Client: The target is an AsnC family transcriptional regulator from Ignicoccus, possibly a single domain of it: MARVYLLIKTESGMEEKVYQALKGLDYVSRVDIVTGPYDVIAIFEADSLSKIEDYILNKVRKSEGIRETTTLIALTA

The starting nanobody, numbered sequentially, is: QVQLQESGGGLVQAGGSLRLSCAASGNEFSLIAFGWYRQAPGKEREFVAAIYVDGDTDYADSVKGRFTISRDNAKNTVYLQMNSLKPEDTAVYYCASRSGDYWGQGTQVTVSS

This is the structural model for those sequences.
């Protein structure tokens, strides 16, 4: 089982829209709007890291309202 | 790839109940958010209910309090319990992933007055 933390900065006012879009995606076990240097955090889990990486590239990066993402791969998963 | 198959539709009297089932293939079921949608003749498909990976749920206003979505990860199955049915609930009901990538063939629900 692979796990990835995706840290997201959104366009101003887009936090809820990004949250709702990510909440419905495959492999997303948790998503939250958060305080601090990022606006949204999403946790992806799947049976391989390549599935998560492909999914992020193809689905998440196309989402409206995302300004930047930072990907953290869990080494203890 | 996920394949979805609905069952449990049929004819029921107004005020009655039905439970729809959606069987999913594959070993990633617990990692997918699912929804139920419906389409009446001559109308656009509409959202009915959703269940997310963390267990959170959403409902269309027209079904709140009457319909309950649930999932059984051990059986790879999503359910829609429909109570207090009205003629307006008559439609083909579709199970789908919330991403929109996977859809079932649909099951007919007909509510007679």
């Amino acid at each position: 089982m692979a796990r990835v933390y995706l840290l997201i900065k959104t366009e101003s006012g887009m936090e809820e829209k990004v949250y709702q879009a990510l909440k419905g995606l495959d492999y997303v076990s948790r998503v939250d709007i958060v305080t601090g240097p990022y606006d949204v955090i999403a946790i992806f889990e799947a049976d391989s890291l390549s599935k998560i990486e492909d999914y992020i590239l193809n689905k998440v990066r196309k989402s409206e309202g995302i300004r930047e993402t930072t990907t953290l791969i869990a080494l203890t998963a | 790839q996920v394949q979805l198959q609905e069952s449990g539709g049929g004819l029921v009297q107004a005020g009655g109940s039905l439970r729809l089932s959606c069987a999913a293939s594959g070993n990633e079921f617990s990692l997918i958010a699912f929804g139920w949608y419906r389409q009446a003749p001559g109308k656009e498909r509409e959202f009915v209910a959703a269940i997310y990976v963390d267990g959170d749920t959403d409902y269309a206003d027209s079904v709140k309090g009457r319909f309950t979505i649930s999932r059984d990860n051990a059986k790879n199955t999503v359910y829609l319990q429909m109570n207090s049915l009205k003629p307006e609930d008559t439609a083909v009901y579709y199970c789908a992933s919330r991403s929109g990538d996977y859809w079932g063939q649909g099951t007919q629900v007909t509510v007679s007055s």

Consultant: Every structure here is computed, and every statement about binding is a prediction from a modeled interface, not a measurement.

Client: What happens with A33→H, D56→E and S97→N in the binder?

Consultant: This mutant is predicted to bind much more tightly and becomes the reference. In CDR1, A33 only rests against target G24, while H33 also hydrogen-bonds to the target backbone at K23 and V28. In CDR3, N97 reaches target D26, where serine had no steady partner. In CDR2, E56 keeps the salt bridge to target K23. Binder D101 and Y102 gain hydrogen bonds to target Y55 and D26, though binder V53 loosens its contact. The added polar bonds probably help, but no single change can take the credit.

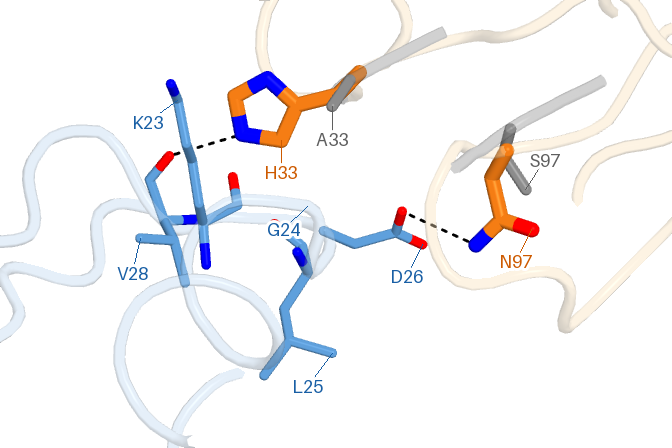
A33→H and S97→N near target K23, G24, D26 and V28, with old side chains gray, new ones orange and target residues blue. Each close-up shows one of several predicted models, with close polar atoms joined by dashes; only those that persist from model to model count as bonds in the text.

Client: What about N97→D and S99→M?

Consultant: They are expected to reduce affinity sharply, with no reliable bound structure. D97 would put a negative charge beside target D26, replacing a hydrogen bond with likely repulsion. Methionine may also be too long where S99 meets target L25.

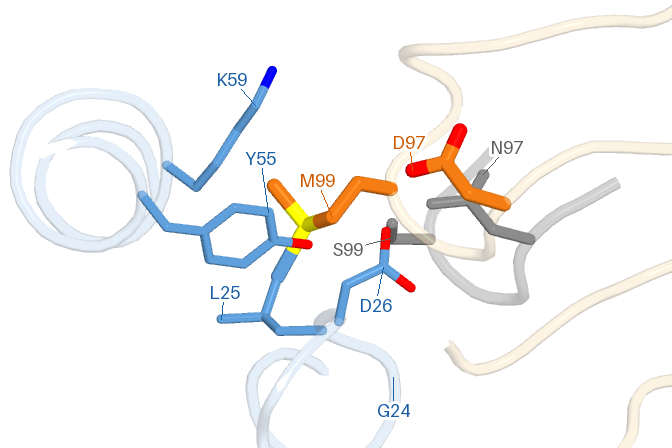
S99→M and N97→D near target G24, L25 and D26.

Client: And E28→S, H33→P and R98→M?

Consultant: Predicted binding is about the same, so the reference stays. In CDR1, S28 still touches target Y27 but loses the hydrogen bond to it and the salt bridge to target K51. P33 trades backbone hydrogen bonds for packing on target G24 and L25, and M98 lies against G24 as arginine did. New hydrogen bonds, from binder N27 to target D47 and binder S99 to target G24, may compensate.

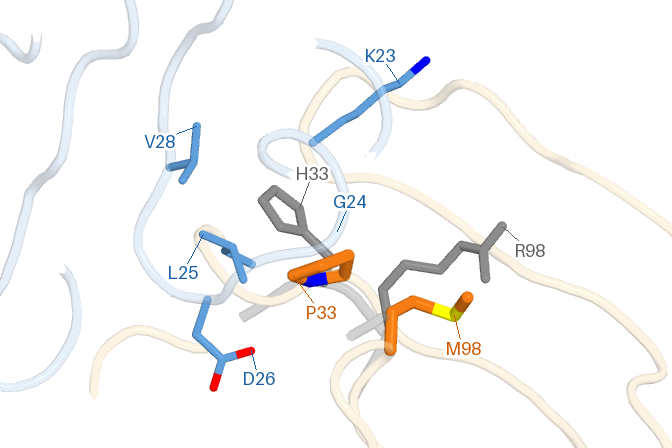
H33→P and R98→M around target K23, G24, L25 and V28.

Client: How do E28→D, Y52→F and S99→G fare?

Consultant: They bring a large predicted loss. D28 keeps the bonds to target Y27 and K51, and F52 still lies against target K23. G99, however, only grazes the target where serine packed on L25, and binder H33 loses its bond to target K23. A more flexible CDR3 could contribute, but these modest differences don't fully explain the drop.

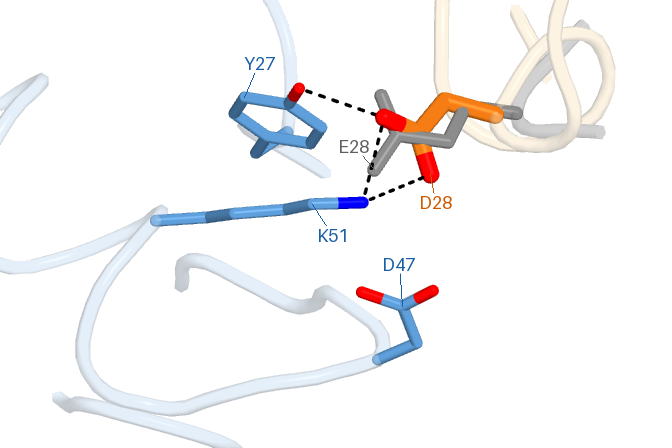
E28→D beside target Y27, D47 and K51.

Client: What do S99→N and D101→N do?

Consultant: The pair is predicted to weaken binding greatly, and the placement becomes uncertain. Neutralizing D101 removes a like charge near target D26, but also rules out its salt bridge to target K59, which may matter more. N99 could crowd target L25 as well.

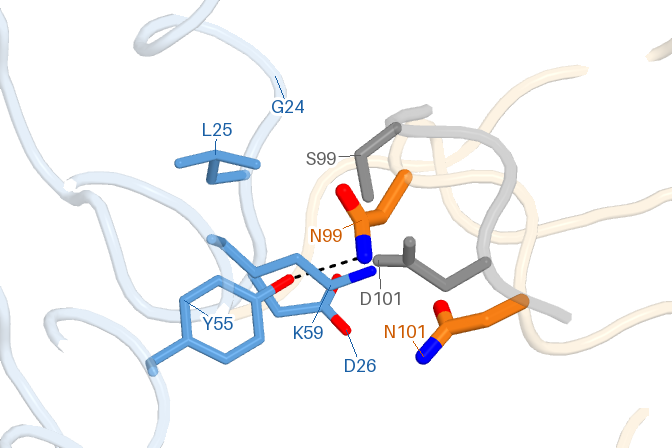
S99→N and D101→N near target L25, D26, Y55 and K59.

Client: Suppose we take Y52→I, V53→G and R98→F.

Consultant: That mutant is predicted to bind far more weakly, without a trustworthy pose. Isoleucine may not replace the ring lying along target K23, and phenylalanine may fit poorly against target G24. V53 made little contact, so any harm from glycine might come through loop flexibility.

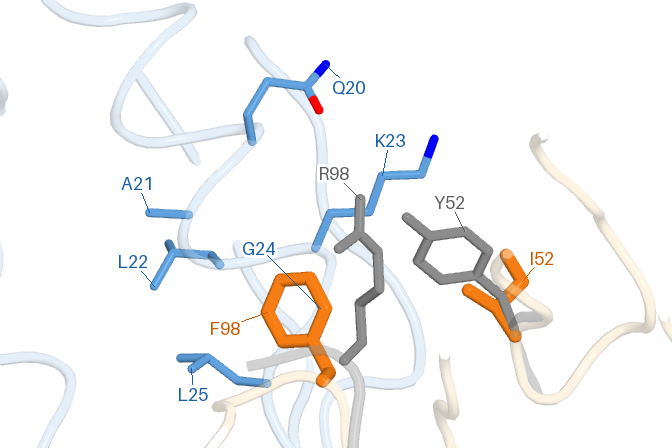
R98→F and Y52→I overlaid on the reference pose, near target K23 and G24.

Client: What about E28→M, H33→A and D101→N?

Consultant: Expected affinity falls steeply, and no convincing complex emerges. The changes remove the side chains that pair with target K51 and K59 and bond to the backbone at K23 and V28. Losing so many polar anchors together is a plausible cause.

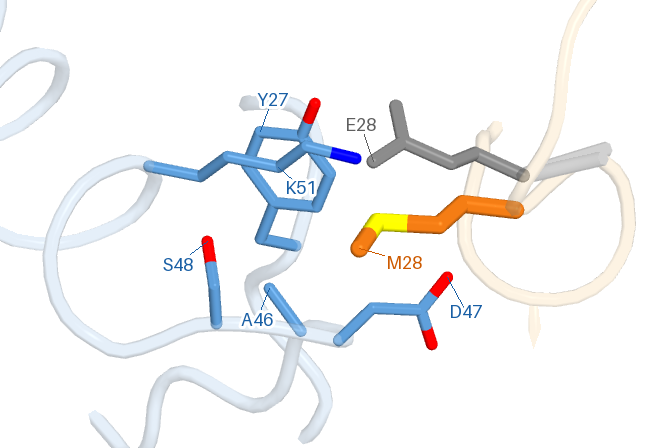
E28→M overlaid on the reference pose, beside target Y27, D47 and K51.

Client: And L31→R, N97→Y and Y102→F?

Consultant: A large loss is predicted, with the binding mode in doubt. Arginine brings charge to where L31 packs on target Y27 and A46. Y97 is much bulkier than the asparagine that bonds to target D26, and F102 lacks the hydroxyl for its own bond to D26.

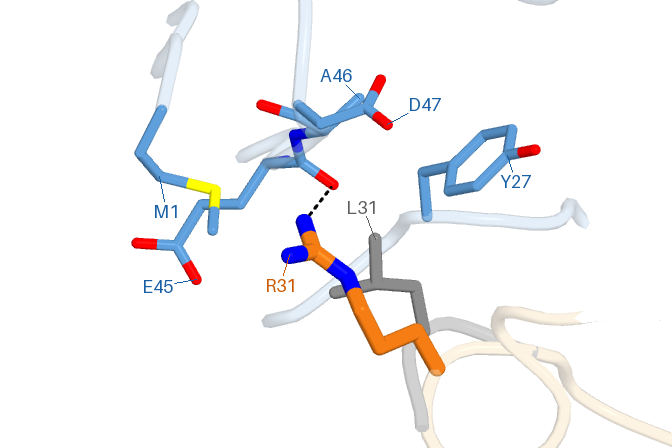
L31→R near target Y27, E45, A46 and D47.

Client: How about H33→V, R98→S and S99→F?

Consultant: These are expected to reduce affinity greatly and give no dependable pose. Valine cannot make histidine's side-chain hydrogen bonds, although proline was tolerated without them. S98 offers less to pack on target G24, and F99 may be too large beside target L25.

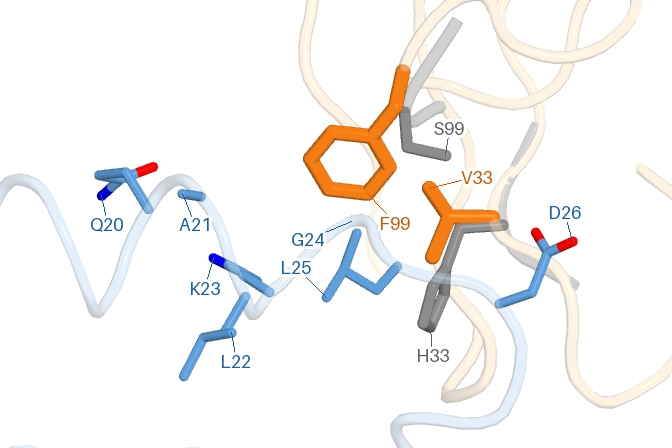
S99→F and H33→V overlaid on the reference pose, near target K23, G24 and L25.

Client: What comes of N27→K, I32→R and R98→F?

Consultant: Much weaker binding is predicted, with no settled placement. Binder N27 sits at the edge of target D47, and I32 packs on target D26. Positive charges might seem suited to those acids, but they may not fit, or F98 against target G24 may cancel any benefit.

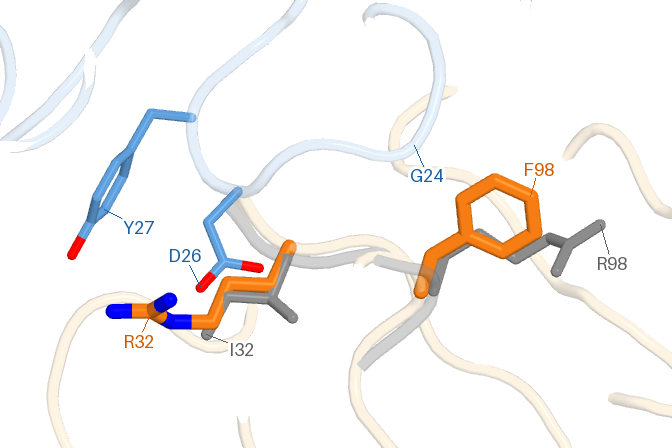
I32→R and R98→F overlaid on the reference pose, near target G24, D26 and Y27.

Client: What about E28→D and L31→F?

Consultant: This pair is predicted to strengthen binding and becomes the reference. F31 keeps the main-chain hydrogen bond to target Y27 and extends the packing from Y27 and A46 to target M1, E45 and D47. D28 preserves the bonds to Y27 and target K51, while binder D101 loses its bond to target Y55. The ring's broader coverage is the likeliest explanation, though it isn't tested alone.

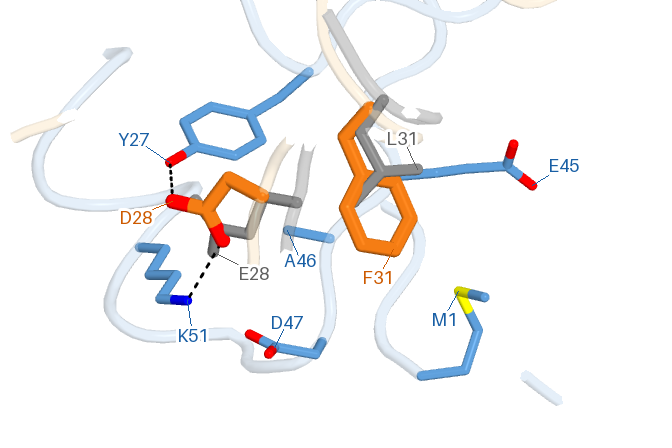
L31→F and E28→D among target M1, Y27, E45, A46, D47 and K51.

Client: And D28→T, F31→D and D101→S?

Consultant: The mutant is predicted to bind far more weakly, and its position is unresolved. Neither T28 nor S101 can form a salt bridge to the target's lysines. D31 replaces the ring with a negative charge near target E45 and D47, which probably repel it.

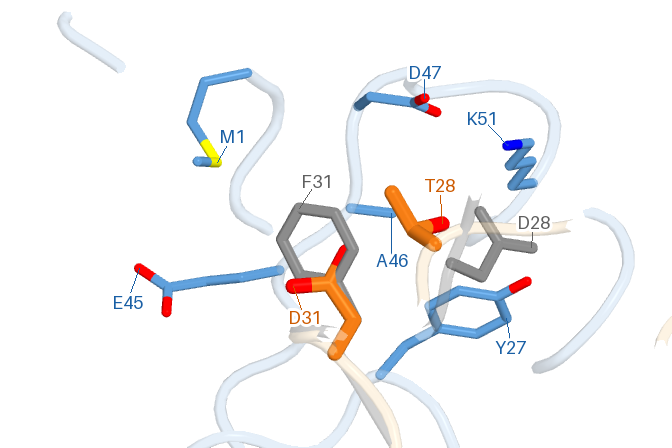
F31→D and D28→T overlaid on the reference pose, near target Y27, E45, D47 and K51.

Client: What do H33→Q and E56→D do?

Consultant: Expected affinity is essentially unchanged, and the reference stands. In this reference, H33 bonds to the target backbone at K23, L25 and V28. Glutamine keeps the L25 and V28 bonds and the packing on target G24. Either acid at binder position 56 pairs with target K23.

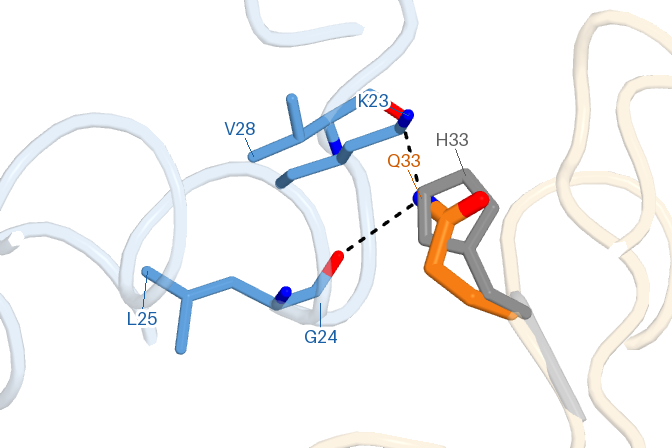
H33→Q beside target K23, G24, L25 and V28.

Client: How do D28→Y, E56→P and Y102→D fare?

Consultant: They give a large predicted loss and no credible pose. The salt bridges to target K51 and K23 cannot survive, and proline may distort CDR2. D102 also sets an acid where tyrosine packed against and bonded to target D26.

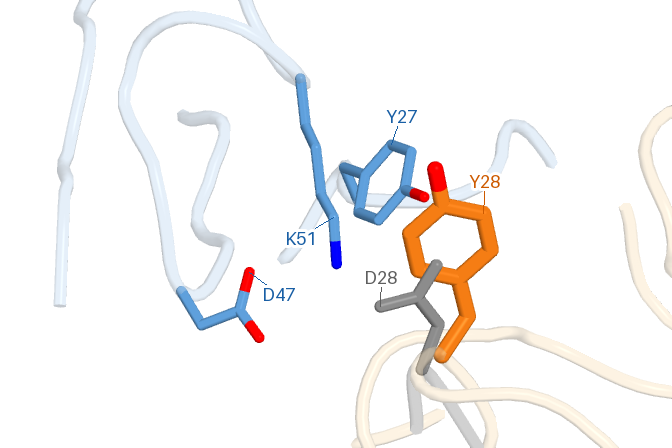
D28→Y overlaid on the reference pose, beside target Y27, D47 and K51.

Client: What about D28→G, Y52→S and E56→I?

Consultant: Together they are predicted to weaken binding severely, leaving the pose uncertain. Target K23 would lose both the ring alongside it and its acidic partner, and glycine has no side chain to offer target Y27 or K51.

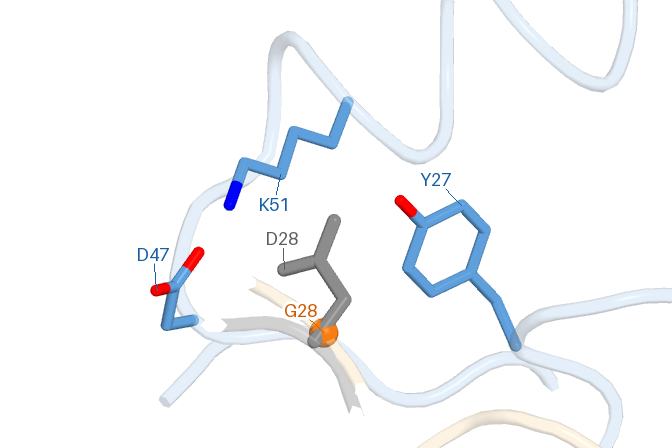
D28→G overlaid on the reference pose, beside target Y27, D47 and K51.

Client: And H33→Q, D54→Q and E56→D?

Consultant: This is a predicted gain, and the mutant becomes the reference. Q33 and D56 behave as they did when that pair alone made no difference, so the gain points to D54→Q in CDR2. Aspartate had no steady contact there. The longer glutamine packs on target R30 and hydrogen-bonds to the backbone of V31, apparently extending the interface along a target strand. Binder V53 regains target S29, while binder S99 stops packing on target L25.

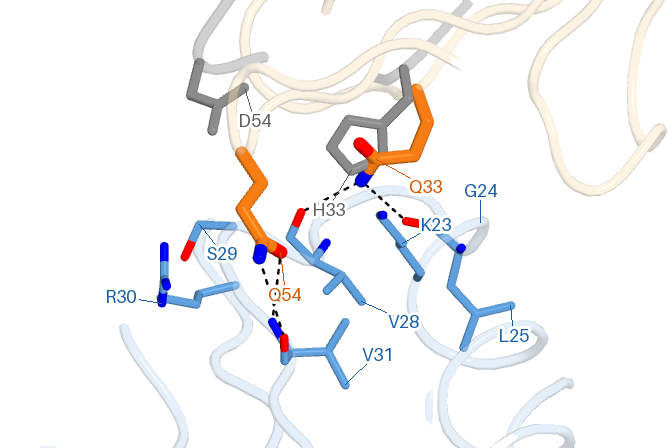
H33→Q and D54→Q near target G24, L25, V28, R30 and V31.

Client: What happens with D28→F, Q33→A and Q54→D?

Consultant: They are expected to reduce affinity heavily, with no reliable complex. The reversions remove the glutamines that bond to the target backbone at L25, V28 and V31, and F28 cannot pair with target K51. The starting design had both A33 and D54, so F28 may add harm of its own.

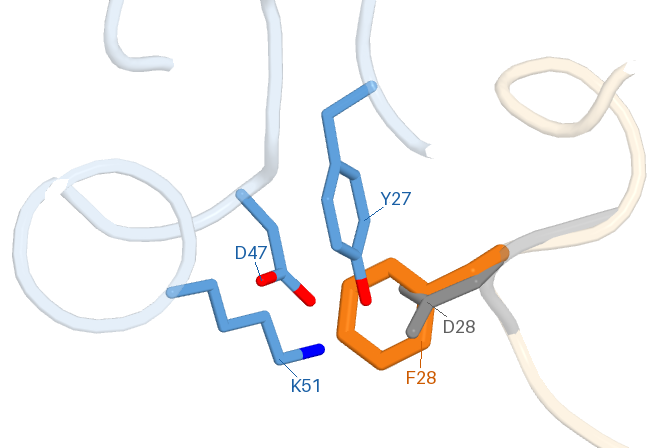
D28→F overlaid on the reference pose, beside target Y27, D47 and K51.

Client: How about F31→L, Y52→R and D101→F?

Consultant: Predicted binding is far weaker, and the placement is doubtful. Leucine offers less surface to target Y27, E45 and A46, though earlier references accommodate it. The likelier problems are R52 bringing positive charge beside target K23 and F101 giving up the bonds to target Y55 and K59.

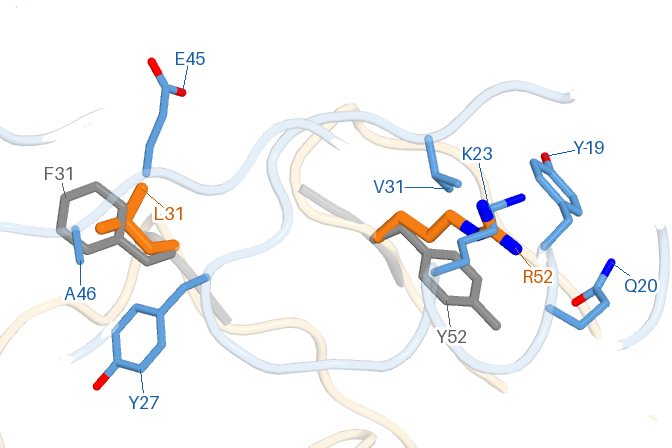
F31→L and Y52→R overlaid on the reference pose, near target K23, Y27, E45 and A46.

Client: Which design is best overall?

Consultant: The one carrying E28→D, L31→F, A33→Q, D54→Q and S97→N relative to the start. It has a confidently modeled interface and is predicted to bind much more tightly than the starting nanobody: QVQLQESGGGLVQAGGSLRLSCAASGNDFSFIQFGWYRQAPGKEREFVAAIYVQGDTDYADSVKGRFTISRDNAKNTVYLQMNSLKPEDTAVYYCANRSGDYWGQGTQVTVSS

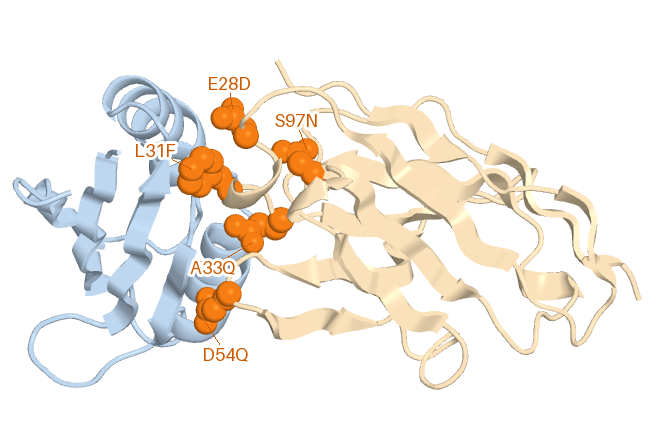
The final complex, with the target pale blue, the binder pale orange and side chains that differ from the start as orange spheres.

Client: What does this target want from a binder?

Consultant: The predictions favor a binder that grips the target from K23 to V31, largely through its backbone. That means glutamine or histidine at binder position 33, glutamine at 54, and a small serine at 99 beside target G24. They favor phenylalanine at 31 against target Y27, E45 and A46, tyrosine at 52 along K23, and N97 and Y102 as neutral hydrogen-bond partners for D26. Acids at 28, 56 and 101 meet target K51, K23 and K59, although serine at 28 and proline at 33 are tolerated in one combination.

They disfavor acids at binder positions 31, 97 and 102, bulk at 99, aromatics at 28 and 98, replacing Y52 or D101, and removing several salt bridges at once. Those warnings all come from combined changes, so each is less certain than the overall pattern.